# Reading a minibinder's interface with a YbaB/EbfC family protein

Our target was a YbaB/EbfC family DNA-binding protein.

Target sequence: MSHPAPYPVRLADEITRQLGQLSDHLSQLPPPQAAQVIARVLDPDNGVLGGVTHLVITGSHFAKSEAERGALPAEVWLAMGRAANELHDISLDLDEHQDLLQHLGTRPATSAAKPPAPAPLVVRRRR

Starting minibinder: SLQEEYERAKAAYDKDIANVEGQIAEVEALLDKDPGNKKLLFELAELEDELKVLKIQKDKTMKSLEKKMKAEAEAAQ

In silico complex, binder last:
């Protein structure tokens, strides 16, 4: 029998489990309710995406400190910083479509409008 | 006006972001010639952190100005 993980590690596991539950619910919701959930999840300030972005930023600060001490390779700090920048750019791109998601979430019996697809702000980098 | 303030702030942030992106491109070019150079990797990570800070600051400033312009437009109706 192994030692139980520290509470913050178990908290991360609980968040992961709850995201799975939300995904399961989302897959079975009618489109207006699904759009409402998606809009909440993608909210850059008060939603899950914003929370994940903040965690990556916090992790990059940790990785910077450990790289400066020589305890962690700088590649980890670089990767986390780039991930934070990419997540921020994704959040801005998705926020541009928030009104369309909100309209679908409150839509009466009309068809969903397809959002215009602006060019993504996030460019995938290669190592 | 708020619109002029918005455009001025956006231009200032975009200039600073472009400067940092230019420095990133320069360091990336050096890394292409010397992959695994730890000094260059460290410098690149610092530049990515600086870019992150600028983007977050720009987003907060632009959203604040957009809120003020929306409120001003609604008060004028």
């Amino acid at each position: 029998m192994s030692h139980p993980a520290p509470y913050p590690v178990r908290l991360a596991d609980e968040i992961t489990r709850q995201l799975g539950q939300l995904s399961d619910h989302l897959s079975q919701l009618p489109p207006p309710q699904a759009a409402q959930v998606i809009a909440r999840v993608l909210d850059p300030d008060n939603g899950v995406l914003g929370g994940v972005t903040h965690l990556v930023i916090t992790g990059s600060h940790f990785a910077k400190s450990e790289a400066e001490r020589g305890a962690l390779p700088a590649e980890v700090w670089l990767a986390m910083g780039r991930a934070a920048n990419e997540l921020h750019d994704i959040s801005l791109d998705l926020d541009e479509h928030q009104d369309l998601l909100q309209h679908l979430g409150t839509r009466p019996a009309t068809s969903a409008a397809k959002p215009p697809a602006p060019a993504p702000l996030v460019v995938r980098r290669r190592r | 006006s708020l619109q002029e303030e918005y455009e001025r702030a956006k231009a200032a942030y975009d200039k600073d972001i472009a400067n940092v992106e230019g420095q990133i491109a320069e360091v990336e070019a050096l890394l292409d010639k010397d992959p695994g150079n730890k000094k260059l990797l460290f410098e690149l990570a610092e530049l990515e952190d600086e870019l992150k800070v600028l983007k977050i600051q720009k987003d907060k400033t632009m959203k604040s100005l957009e809120k003020k312009m929306k409120a001003e437009a609604e008060a004028a109706q």

Every structure and change in binding described here was predicted by computation, not observed in an experiment.

## Around the target's Trp77

Let's begin with Glu46Phe, on the binder's second helix. According to the prediction, this mutant held the target less well than its parent, the starting design. Glu46 had rested against the target's Trp77. Two aromatic rings can pair well, but the mutant could not be placed reliably on the target, so its contacts offered no explanation.

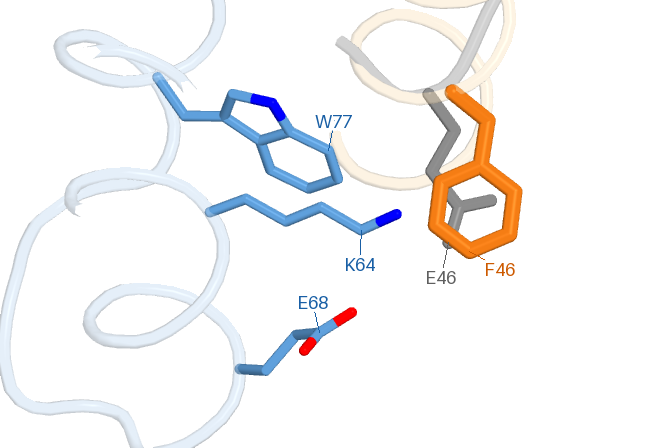
Glu46Phe overlaid on the parent's pose, with the old side chain in gray, the new one in orange and target residues Lys64, Glu68 and Trp77 in blue. In every panel, a dashed line is a polar contact in that particular model; some don't hold up in repeat predictions, and the text doesn't count them.

Next came Leu41Lys/Glu46Leu, and the modeling suggested looser binding than the parent's. Leu41 had touched the target's Glu75, so a lysine might have offered a complementary charge. No dependable arrangement emerged, however, and we could not separate that mutation from the loss of the binder's glutamate.

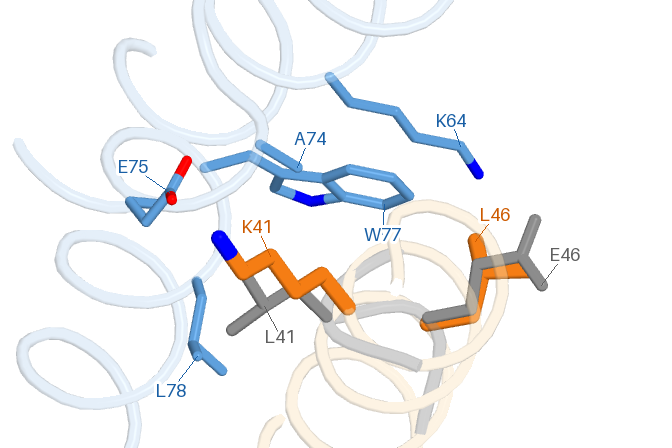
Leu41Lys/Glu46Leu overlaid on the parent's pose, beside target residues Lys64, Ala74, Glu75, Trp77 and Leu78.

Ala45Ser/Leu51Gln was predicted to be unfavorable for binding. In the parent, Ala45 nestled against the target's Trp77 and Leu78, while Leu51 only grazed the target's Asn85. Both mutations added polarity, which may have made these surfaces costlier to bury, but the mutant's position remained uncertain.

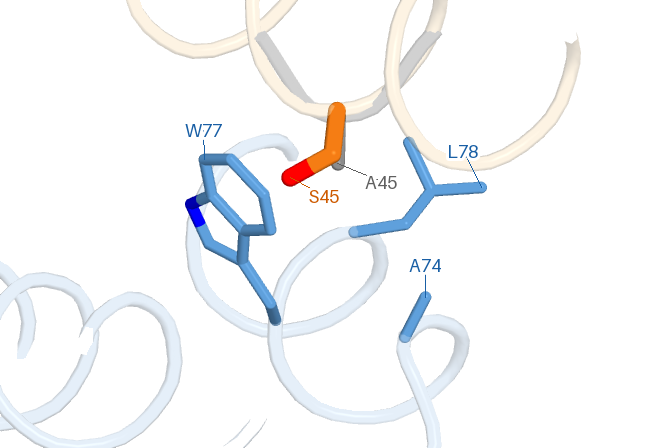
Ala45Ser superimposed on the parent's pose, with target residues Ala74, Trp77 and Leu78.

With Phe42Glu/Glu46Gln, the prediction was a poorer hold on the target. The binder's Phe42 had lain across target residues Ala67, Glu68, Ala74 and Trp77. Glutamate would remove that broad ring and bring a negative charge near the target's Glu68. That was a plausible cost, though two mutations and an unresolved complex left it unproven.

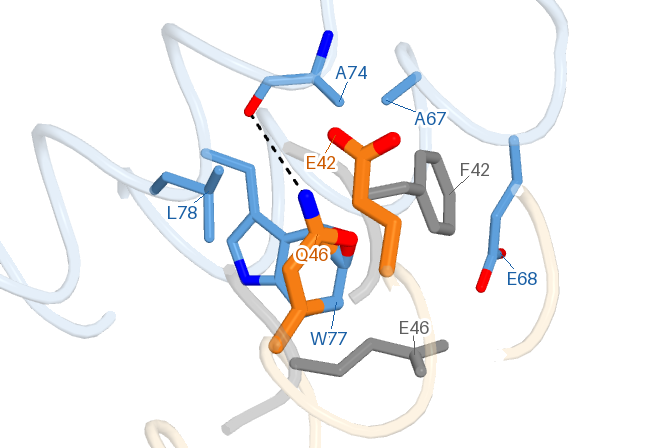
Phe42Glu/Glu46Gln with target residues Ala67, Glu68, Ala74, Trp77 and Leu78.

For Glu46Met/Lys63Ile, the model pointed to looser binding, so the starting design remained the parent. Lys63 had formed a salt bridge with the target's Asp45, which isoleucine cannot make, and methionine replaced the charged group beside the target's Trp77. Either loss could have mattered, and there was no trustworthy structure to consult.

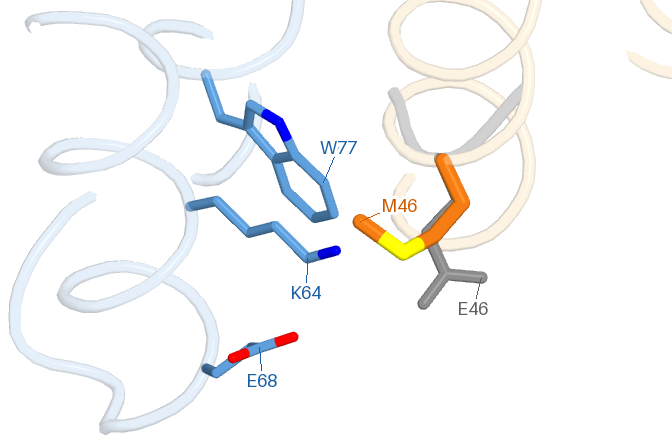
Glu46Met laid over the parent's pose, near target residues Lys64, Glu68 and Trp77.

## Along the target's helix, from Leu78 to Leu92 and beyond

Leu44Ala/Asp59Met was computed to be highly favorable for binding, and it became the parent. Ala44 kept the contact that leucine had made with the target's Leu78. Met59, like the aspartate before it, lay against the target's His88 and Leu92. Nearby, the binder's Glu48 traded its contact with target Leu78 for one with Gly81.

Why would the same partners give such a different result? A flexible, nonpolar methionine probably suited a leucine and a histidine ring better than a carboxylate, which is costly to strip of water. The smaller Ala44 may also have let the helices settle differently. Neither mutation was tested alone, so the credit belonged to the pair.

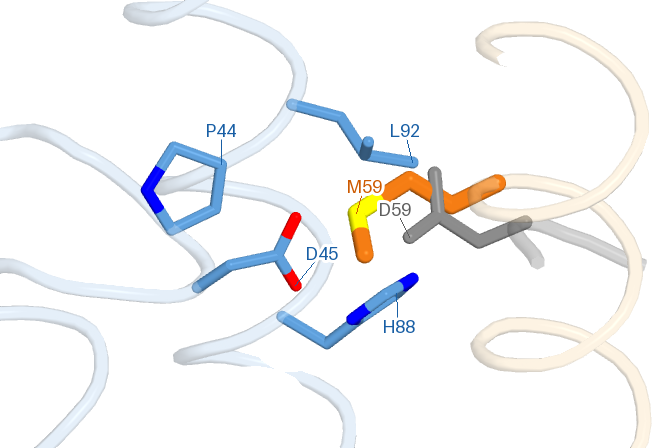
Asp59Met with target residues Pro44, Asp45, His88 and Leu92.

Ala45Val, according to the prediction, made the binder much worse at holding the target. Alanine's single methyl group had fitted against the target's Trp77 and Leu78, and with valine no convincing complex formed. The likely reading was that this spot had little room for a branched side chain, although valine's weaker preference for helices may have contributed.

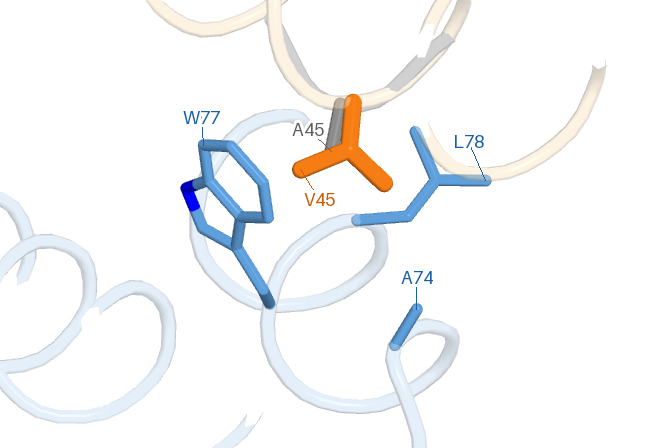
Ala45Val with target residues Ala74, Trp77 and Leu78.

One residue earlier, Ala44Trp greatly loosened the modeled binding. Both leucine and alanine had been able to sit against the target's Leu78, whereas tryptophan left the binder without a clear placement. Its rigid double ring may simply have been too bulky for the space between the helices.

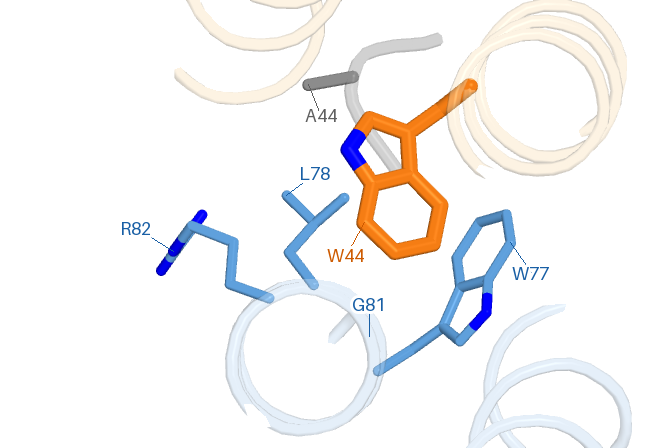
Ala44Trp with target residues Trp77, Leu78, Gly81 and Arg82.

Lys70His, far along the second helix, was predicted to be roughly neutral and was not kept. Lysine had made a salt bridge with the target's Asp99, while histidine found no lasting partner. That bridge apparently contributed little, as is common for charge pairs at the edge of an interface, where water competes for both partners.

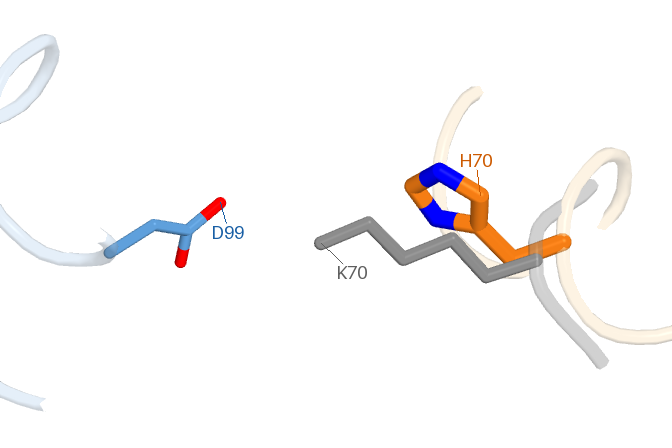
Lys70His with the target's Asp99.

## The middle of the interface, around the target's Arg82 and Asn85

Now consider Glu28Arg/Glu48Pro, for which the prediction was a far weaker hold. Glu28, on the binder's first helix, had formed a salt bridge with the target's Arg82. Glu48 had touched the target's Gly81 and Arg82 and hydrogen-bonded to its Asn85. The mutant's geometry was unreliable, but chemistry suggested two problems: arginine would set like charges together, and proline would disrupt the second helix.

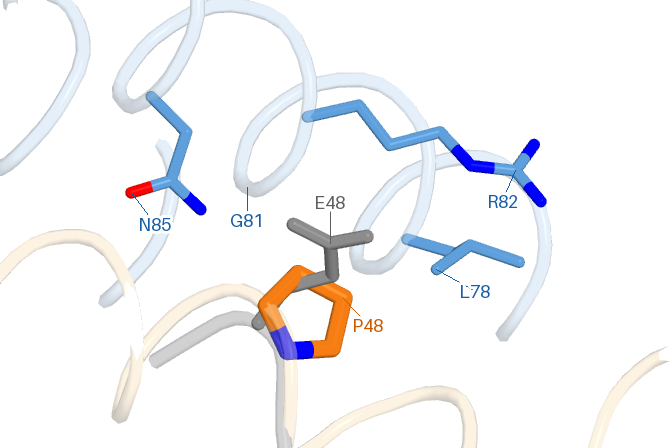
Glu48Pro overlaid on the parent's pose, with target residues Leu78, Gly81, Arg82 and Asn85.

Modeling of Asp49Met suggested much looser binding than the parent's. The aspartate had accepted a hydrogen bond from the target's Trp77, and methionine is a poor substitute in that role. The mutant settled into no clear binding arrangement, so a need for a polar acceptor here was only an inference.

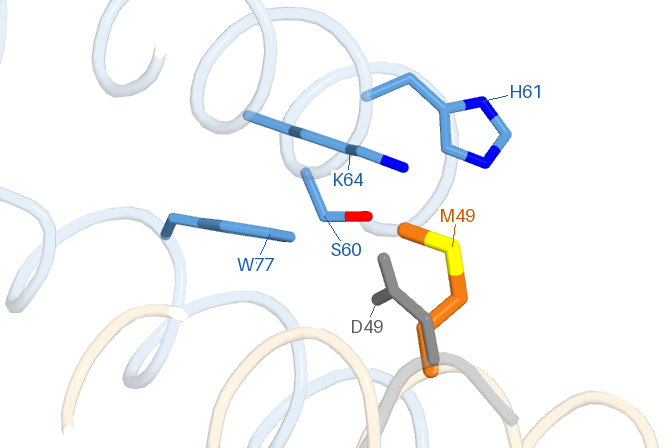
Asp49Met superimposed on the parent's pose, with target residues Ser60, His61, Lys64 and Trp77.

Glu48Gln was favorable for predicted binding and was carried forward. Glutamine made the same contacts as glutamate, lying against the target's Gly81 and Arg82 and keeping both the backbone and side-chain hydrogen bonds to its Asn85. The contacts therefore did not explain the gain. Perhaps a neutral amide of the same shape was easier to bury.

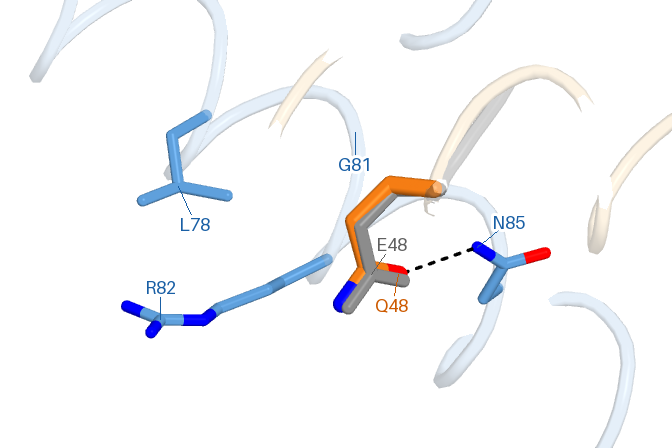
Glu48Gln with target residues Leu78, Gly81, Arg82 and Asn85.

By the model's account, Leu51Asn left the binder far worse at holding the target. In this parent, Leu51 pressed against the target's Asn85, which the asparagine scarcely reached. The leucine may have been sheltering the neighboring hydrogen bonds from water. Asparagine also favors helices much less, so the cost could have been partly within the binder.

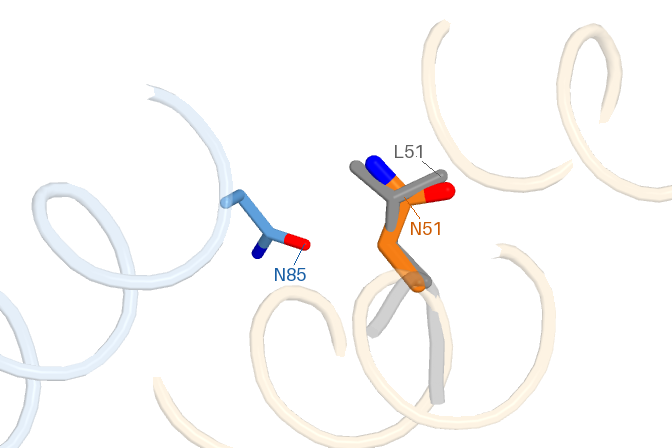
Leu51Asn with the target's Asn85.

The modeled complex for Asp49Glu suggested essentially unchanged binding, and the parent kept its aspartate. Asp49 now only brushed the target's Ser60, Lys64 and Trp77. The longer glutamate reached that lysine to form a salt bridge, and both touched and hydrogen-bonded to the tryptophan. The cost of ordering and desolvating a longer side chain may have offset these added contacts.

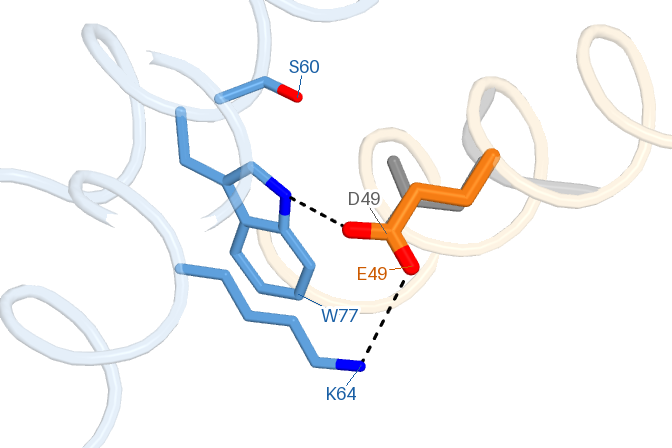
Asp49Glu with target residues Ser60, Lys64 and Trp77.

Ala45Asn/Met59Gln was computed to be highly unfavorable for binding and was set aside. In the parent, Ala45 sat against the target's Trp77 and Leu78, and Met59 against its His88 and Leu92. Both mutations brought polar amides to largely nonpolar patches, and asparagine may also have crowded the space that alanine had filled. Without a reliable complex, we could not say how the cost was shared.

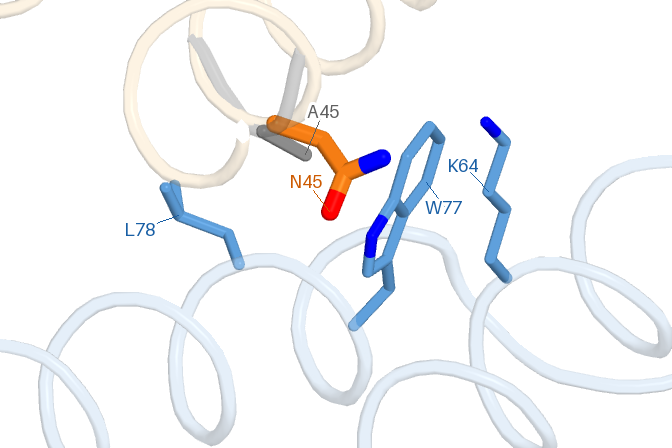
Ala45Asn laid over the parent's pose, with target residues Lys64, Trp77 and Leu78.

## The patches at the target's Ile57 and Ala74

Glu21Gln/Lys52Ile was predicted to be strongly favorable, and this mutant became the parent. Position 21, on the binder's first helix, made no persistent target contact before or after. Lys52 had touched the target's Ile57 and made a backbone hydrogen bond to its Asn85. Isoleucine kept both and also packed against the target's Ala84, Asn85 and His88.

Other binder residues gained partners too: Leu41 met target Ala74, Asp49 hydrogen-bonded to target Ser60, and Lys55 hydrogen-bonded to target Asn85. A compact hydrophobic residue at 52 may have seated the whole helix better, although we could not exclude a contribution from Gln21.

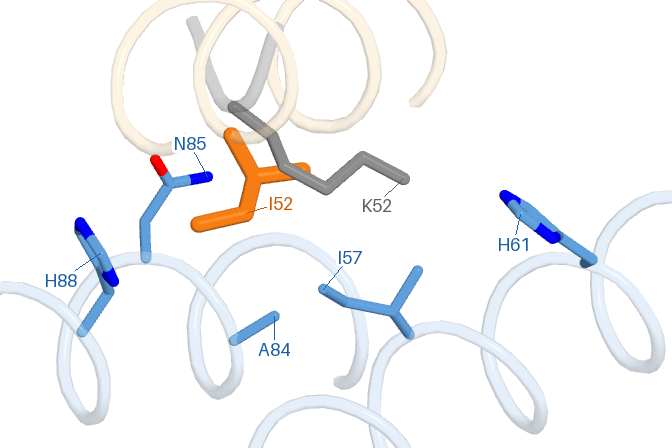
Lys52Ile with target residues Ile57, His61, Ala84, Asn85 and His88.

Leu41Thr/Ile52His weakened the binder's predicted hold. Thr41 retained the contacts with the target's Ala74 and Glu75 and added its Leu78. His52 still met the target's Ile57 and Ala84 and gained a hydrogen bond to its Asn85, but no longer packed against that residue or target His88.

Elsewhere, the binder's Asp49 and Lys55 lost their hydrogen bonds to target Ser60 and Asn85, and its Ile56 came away from target His88. A flat, polar ring may have fitted less snugly than isoleucine, though the threonine could have shared the blame.

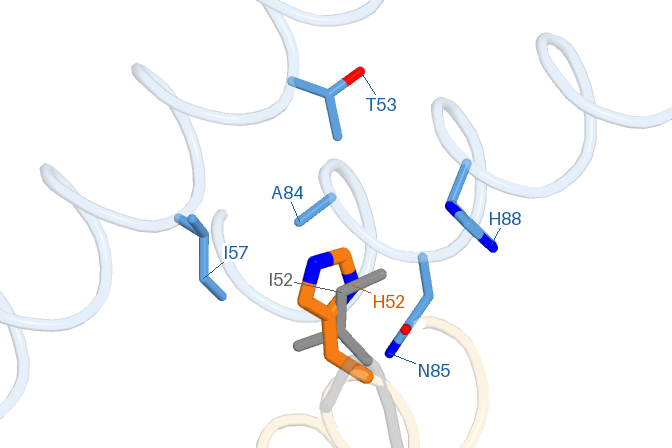
Ile52His with target residues Thr53, Ile57, Ala84, Asn85 and His88.

For Phe42Tyr, the model suggested about the same binding, so phenylalanine stayed. Tyrosine preserved the packing against the target's Ala67, Ala74 and Trp77, gave up that against its Glu68, and hydrogen-bonded to the backbone of Ala67 and Glu68. The shared aromatic ring probably did most of the work.

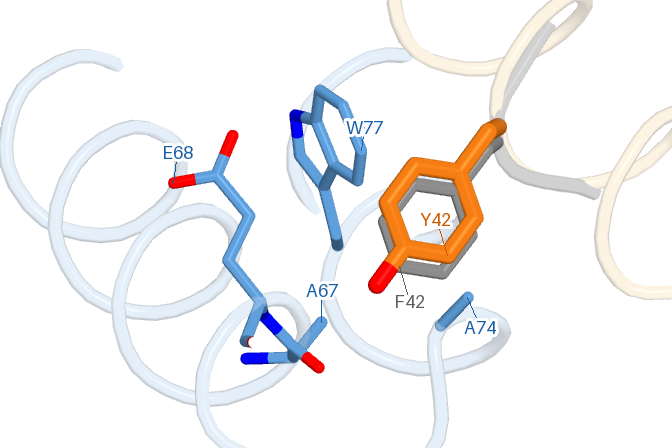
Phe42Tyr with target residues Ala67, Glu68, Ala74 and Trp77.

## The interface as a whole

The best design in the series carried Glu21Gln/Leu44Ala/Glu48Gln/Lys52Ile/Asp59Met. Its predicted binding was far better than the starting design's, and its interface was modeled with confidence.

Final sequence: SLQEEYERAKAAYDKDIANVQGQIAEVEALLDKDPGNKKLLFEAAELQDELIVLKIQKMKTMKSLEKKMKAEAEAAQ

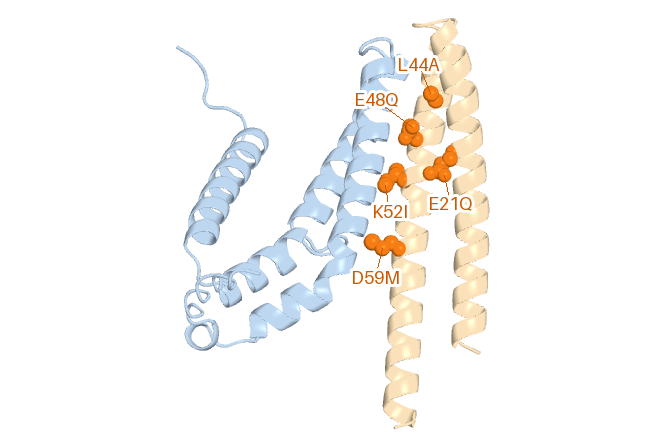
The final complex, with the target in pale blue, the binder in pale orange and the side chains that differ from the start as orange spheres.

So what did this target want from a binder? The predictions favored an interface carried by the second helix, with nonpolar side chains sized to their sites. That meant an aromatic ring at binder position 42, and alanines at 44 and 45 over the target's Trp77 and Leu78 patch. Further along, it meant leucine at 51 against target Asn85, isoleucine at 52 by target Ile57 and Ala84, and methionine at 59 over target His88 and Leu92. The gains at 44, 52 and 59 all came from paired mutations.

Between these, the predictions favored polar groups: glutamine at 48 to hydrogen-bond with target Asn85, and either acidic residue at 49 near target Trp77. Glutamate also seemed worth keeping at 46, where it paired with the target's Lys64 in the final complex.

The things to avoid, by these predictions, were a very bulky residue at 44, anything larger than alanine at 45, hydrophobic replacements at 46 or 49, asparagine at 51, and probably proline within the helix. Extra hydrogen bonds and salt bridges did not by themselves ensure better predicted binding.